A helical minibinder against a Chloroflexota acylphosphatase

The starting design was a minibinder of 63 residues that laid two helices against an acylphosphatase from Chloroflexota, covering a target helix and nearby loops. All structures and binding effects described here are model predictions, and experiments might show otherwise.

Target sequence: MTPNSELAAVRAVVQGRVQGVFFRASVCWRARELALSGYVRNLPGGEAVEVRAEGERNRLEQLVNYLHKGPPAARVKRVETDWSGHTGEYTGFNIRY

Starting binder sequence: QQNKSKQSKILLAILKQLKDKAKQIMKEYKKVPKEGSPKKKQLKKDLKDIRQDYREVKKFLLA

The predicted pose of the binder on its target:
Amino acid sequence: MTPNSELAAVRAVVQGRVQGVFFRASVCWRARELALSGYVRNLPGGEAVEVRAEGERNRLEQLVNYLHKGPPAARVKRVETDWSGHTGEYTGFNIRY
Amino acid sequence: QQNKSKQSKILLAILKQLKDKAKQIMKEYKKVPKEGSPKKKQLKKDLKDIRQDYREVKKFLLA
């Protein structure tokens, strides 16, 4: 058993120019490619997005790496992450409103 | 860019889900009787937000 194959959860808050720039859809797209579950949503104030994701730790790390980049129109200033144990509470990955 | 077939399938599924969610939100909006209520205002905001995501995905797929 390797640490990177274990199930985990992550909450990420992405700050910057990340609303109205394809960010939520691109995160949803990437997370589904990685077979992760969870959601992405806009936070109030217009400059932040919350991501909650669960799945294999290695794949979660790939998603977090993507969050630092985002799609071409995005300008990511910071990504703050909080790691935790897998809960199994999500079915699929969706944009939450 | 030329990896469109895989990307298109996932993005088309997202597009369909956004369309279906917008229909659901519109139905809820019509059921709330009081214009200007907090619930009706929130549903209108949600619908606008969903439609923006839909436009962004569609623009990417057509590019």

On the binder's first helix, Gln7, Ile10, Leu11 and Ile14 gathered around target Trp29, while Gln17 hydrogen-bonded to target Arg32 and Leu18 rested against target Tyr97. On the second helix, Asp49 and Asp53 formed salt bridges with target Arg24 and, together with Ile50, also met Tyr97. Further along, binder Glu56 and Phe60 lay against target Phe22. This design was the initial baseline, and a mutant replaced the baseline only by improving on it.

Changing binder leucine 18 to valine weakened the predicted interaction. Leucine had packed against target Tyr97, whereas the shorter valine only grazed it and target Ile95. Binder Lys21 gained contact with the tyrosine and Gln17 with target Asn94, but binder Asp49 lost its contact with Tyr97. Poorer packing around that ring may explain the loss in this background.

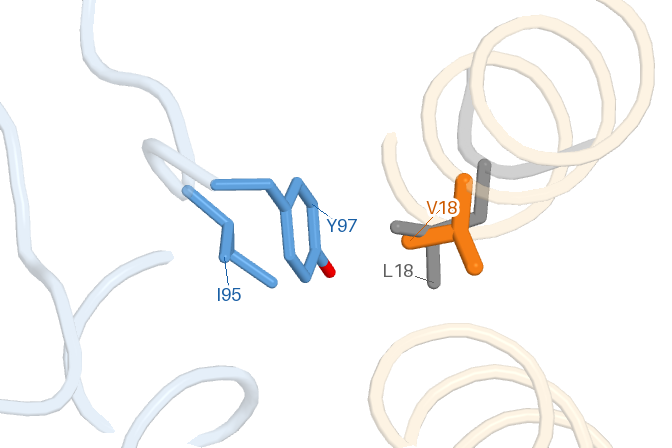
Leucine 18 to valine near target Ile95 and Tyr97, with the old side chain in gray, the new in orange and target residues in blue. Only one of the repeated predictions is pictured each time, with dashes for its possible hydrogen bonds; the description keeps to bonds found in a majority of the models.

With leucine 11 changed to phenylalanine, the binder was predicted to bind more tightly. Leucine had touched only target Trp29, but the ring also reached target Phe22 and Ala25, probably filling the hydrophobic surface between them more fully. Binder Val57 also met Phe22, while binder Phe60 left Trp29. This mutant became the baseline.

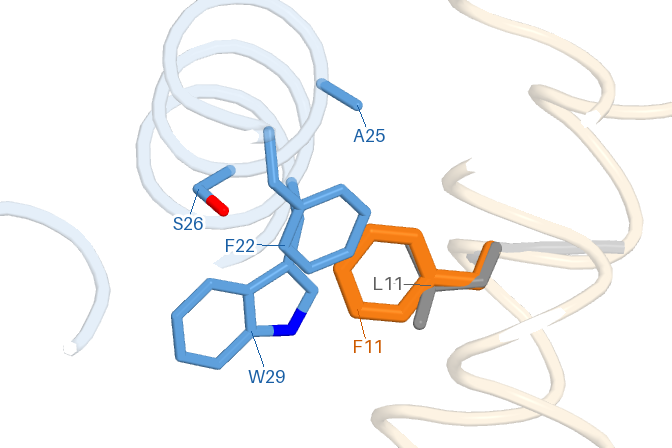
Leucine 11 to phenylalanine with target Phe22, Ala25, Ser26 and Trp29.

The glutamine 7 to methionine mutant was expected to bind less strongly. Both side chains lay against target Trp29, so the contacts did not explain the difference.

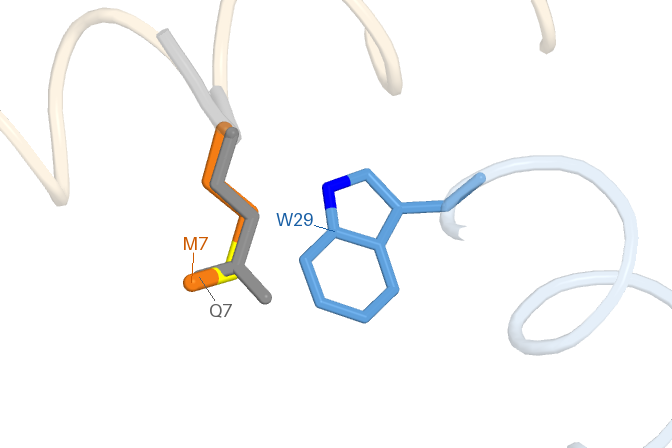
Glutamine 7 to methionine beside target Trp29.

The modelled grip of the glutamine 7 to tyrosine mutant was far looser than that of the baseline. Tyrosine kept the contact with target Trp29 but found no new partner. A bulky, rigid ring may have suited this position less well than a flexible amide.

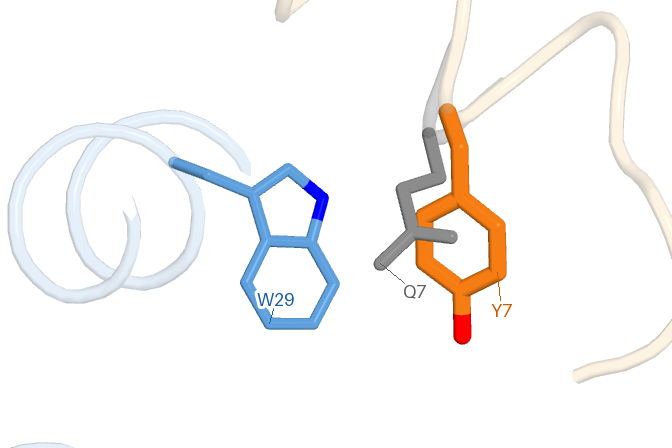
Glutamine 7 to tyrosine beside target Trp29.

In the case of isoleucine 50 to alanine, predicted binding improved. Alanine still touched target Tyr97, and binder Lys21 now reached that ring too, although binder Val57 lost target Phe22. Removing a branched side chain possibly let the tyrosine settle between the binder's helices, and alanine also favors helical structure. Ala50 joined Phe11 in the baseline.

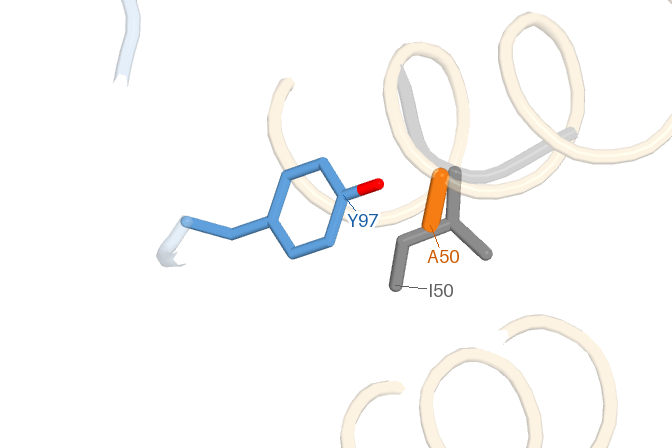
Isoleucine 50 to alanine beside target Tyr97.

A mutant combining glutamine 7 to methionine, glutamine 17 to glutamate and glutamine 52 to glutamate roughly kept the baseline's predicted strength. Met7 stayed on target Trp29, Glu17 turned the hydrogen bond with target Arg32 into a salt bridge, and Glu52 brushed target Gly20. Binder Ile14 lost contact with Arg32. The salt bridge might have offset the cost seen earlier for methionine, but its effect was not isolated. The baseline was retained.

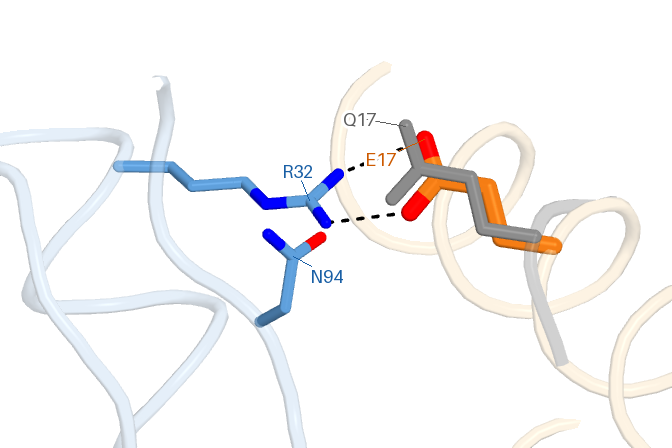
Glutamine 17 to glutamate with target Arg32 and Asn94.

With glutamine 52 to glutamate alone, the binder was predicted to bind much like the baseline. Glutamine had made no stable target contact, and glutamate only skimmed target Gly20, suggesting a position at the margin of the interface.

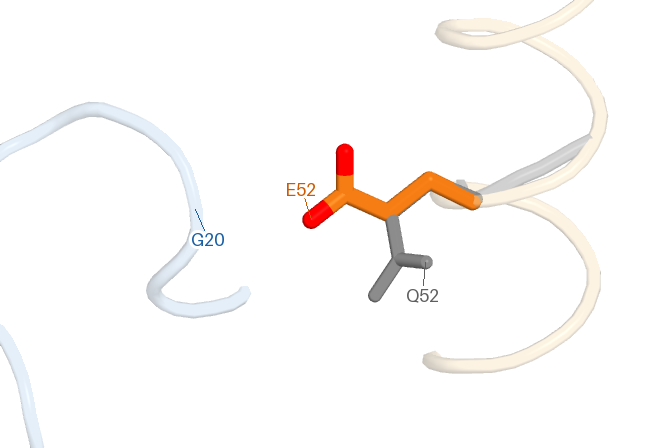
Glutamine 52 to glutamate near target Gly20.

The alanine 13 to aspartate mutant was expected to bind about as strongly as the baseline. Both side chains scarcely reached target Arg32, and the added negative charge formed no salt bridge with it.

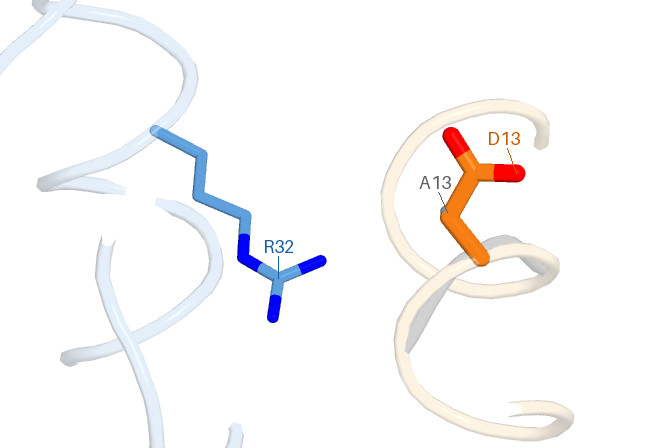
Alanine 13 to aspartate near target Arg32.

The computed grip of the aspartate 46 to glutamate mutant was neither appreciably tighter nor looser. Either acid rested against target Tyr97, and the extra methylene brought no new interaction.

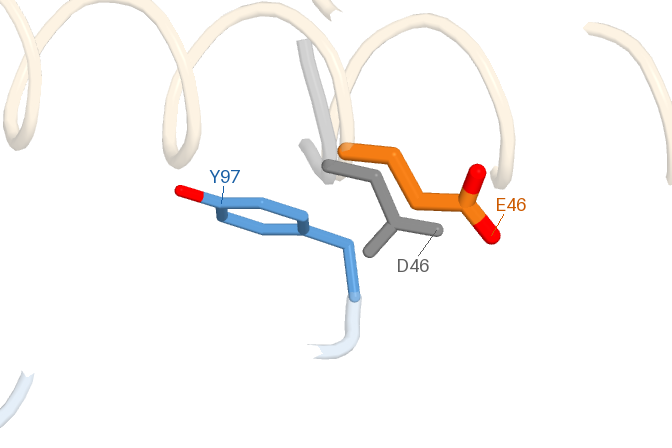
Aspartate 46 to glutamate beside target Tyr97.

As for isoleucine 10 to alanine, predicted binding was essentially unaffected. Isoleucine had covered target Trp29, Arg32 and Glu33, whereas alanine made only glancing contact with Trp29, and binder Ile14 also lost Arg32. The packing at position 10 therefore appeared to contribute little net strength, although Ile10 stayed in the baseline.

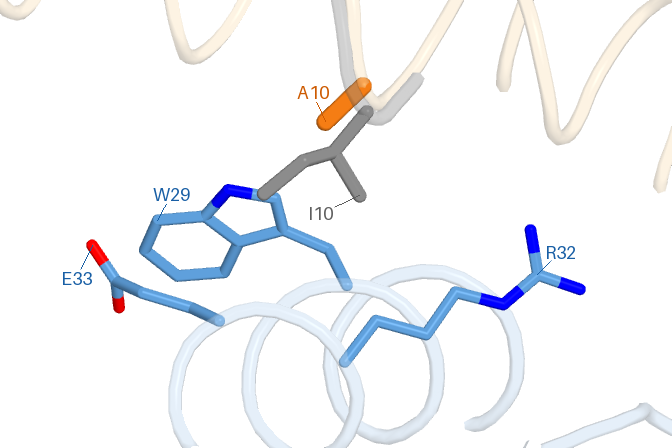
Isoleucine 10 to alanine with target Trp29, Arg32 and Glu33.

Together, isoleucine 10 to tyrosine, glutamine 17 to lysine and leucine 18 to phenylalanine greatly weakened the predicted interaction. The mutant could not be placed reliably on the target, leaving its contacts unknown. Lysine would have brought a positive charge beside target Arg32, and the rings might have crowded target Trp29 and Tyr97, but no single substitution could be blamed.

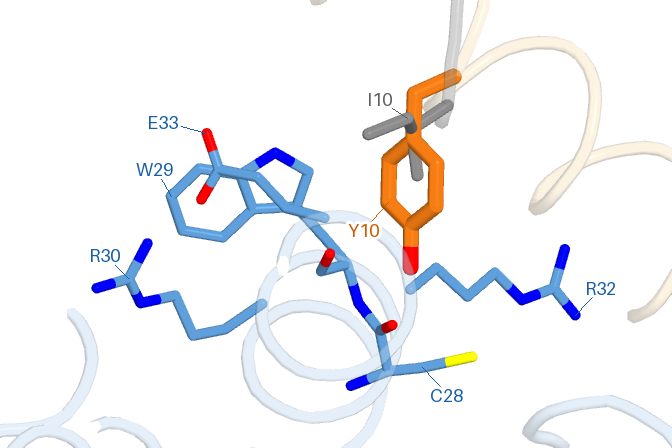
Isoleucine 10 to tyrosine, superimposed on the earlier design's pose, with target Trp29, Arg32, Glu33 and their neighbors.

With glutamine 7 changed to phenylalanine, the binder was predicted to bind more loosely. Contact with target Trp29 again persisted and offered no explanation. Methionine, tyrosine and phenylalanine had each fallen short as single substitutions, suggesting that this position preferred the more polar glutamine to added hydrophobic surface.

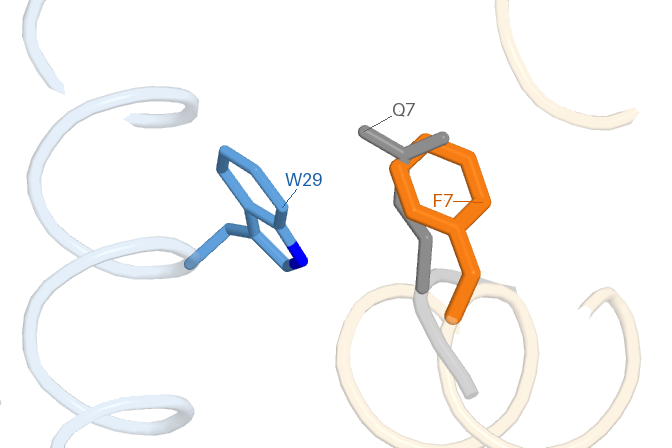
Glutamine 7 to phenylalanine beside target Trp29.

The mutant carrying isoleucine 10 to leucine, alanine 13 to lysine and isoleucine 14 to valine was expected to bind far less strongly. No dependable bound arrangement emerged. In the baseline, Ile14 had lain against target Cys28, Trp29 and Arg32. Shortening it, reshaping position 10 and placing a lysine near the arginine could all have contributed.

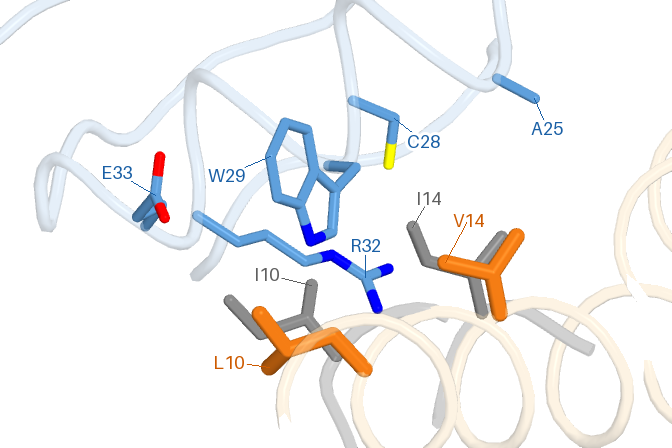
Isoleucine 10 to leucine and isoleucine 14 to valine with target Ala25, Cys28, Trp29, Arg32 and Glu33.

With aspartate 49 to isoleucine, aspartate 53 to tyrosine and phenylalanine 60 to isoleucine, the modelled grip was far looser than before. The binder's position on the target became uncertain. In the baseline, Asp49 had touched target Tyr97, Asp53 had bonded to both that tyrosine and target Arg24, and Phe60 had leaned on target Phe22. Losing the acids near Arg24 along with an aromatic contact plausibly undermined the second helix's hold.

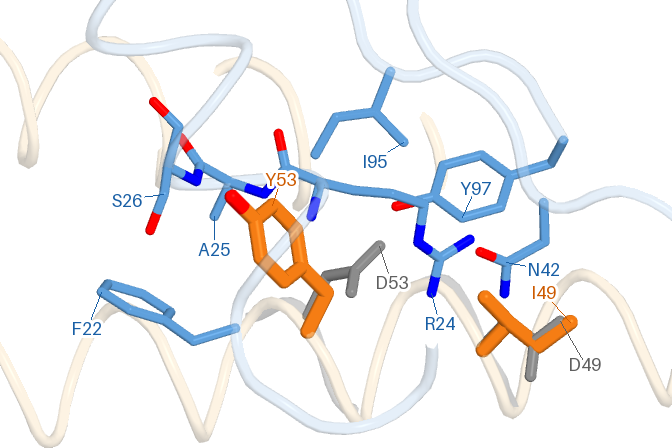
Aspartate 53 to tyrosine and aspartate 49 to isoleucine, superimposed on the earlier design's pose, with target residues including Phe22, Arg24, Asn42 and Tyr97.

In the case of isoleucine 10 to glutamate, phenylalanine 11 to leucine and isoleucine 14 to alanine, predicted binding suffered severely. The complex was too uncertain for contacts to be assigned. All the replaced residues had packed around target Trp29, so the combination probably stripped away much of its hydrophobic cover, and binder Glu10 may also have been repelled by target Glu33.

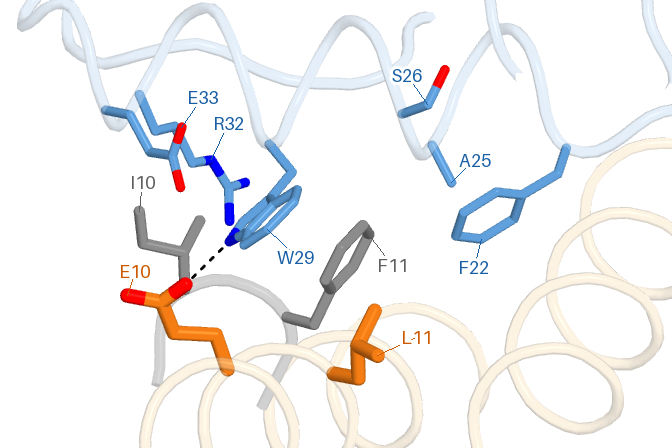
Isoleucine 10 to glutamate and phenylalanine 11 to leucine with target residues including Phe22, Ala25, Trp29 and Glu33.

Combining glutamine 17 to glutamate, leucine 18 to valine and aspartate 46 to serine strengthened the predicted interaction over the baseline. Glu17 replaced the hydrogen bond to target Arg32 with a salt bridge, while binder Ile14 lost that arginine. Val18 only grazed target Ile95 and Tyr97, and Ser46 preserved the aspartate's contact with Tyr97. Binder Asp49 regained its salt bridge to target Arg24, adding packing and a backbone hydrogen bond there. Valine alone had been unfavorable in the starting design, and Glu17 had appeared in a neutral combination, so the gain may have depended on context and could not be assigned to one substitution. All three were carried forward.

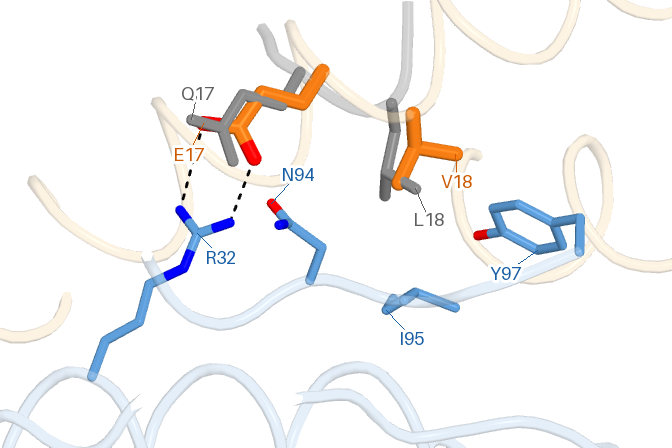
Glutamine 17 to glutamate and leucine 18 to valine with target Arg32, Asn94, Ile95 and Tyr97.

The best design overall thus carried Phe11, Glu17, Val18, Ser46 and Ala50. Its interface was modelled with confidence, and it was predicted to bind far more strongly than the starting design.

Final binder sequence: QQNKSKQSKIFLAILKEVKDKAKQIMKEYKKVPKEGSPKKKQLKKSLKDARQDYREVKKFLLA

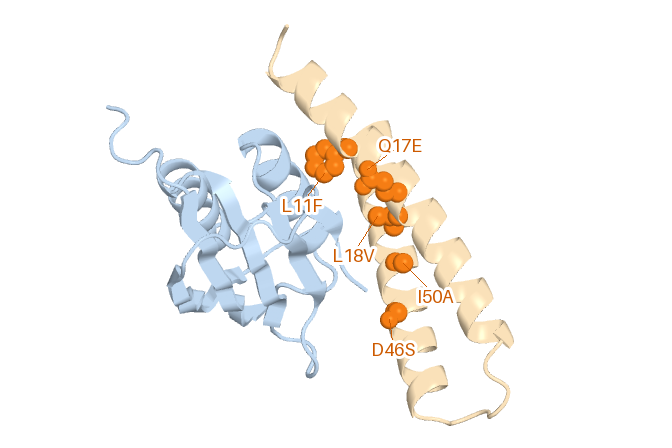
The whole final complex, with the target in pale blue, the binder in pale orange and side chains that differ from the start as orange spheres.

Taken together, the predictions favored hydrophobic cover for target Trp29 and Phe22, with an aromatic ring at binder position 11 spanning both and Ile14 and Phe60 retained alongside. They also favored designs with acids at binder positions 49 and 53 facing target Arg24 and at position 17 facing target Arg32, although the evidence for these acids, as for Ile14 and Phe60, came from contacts and combined substitutions. Beside target Tyr97, a small alanine at binder position 50 was preferred to isoleucine, while positions 10, 13, 46 and 52 tolerated the single substitutions tried. The predictions argued against methionine or aromatic rings in place of binder Gln7, and against combinations that placed lysine near target Arg32, thinned the packing around target Trp29 or removed the acids facing target Arg24.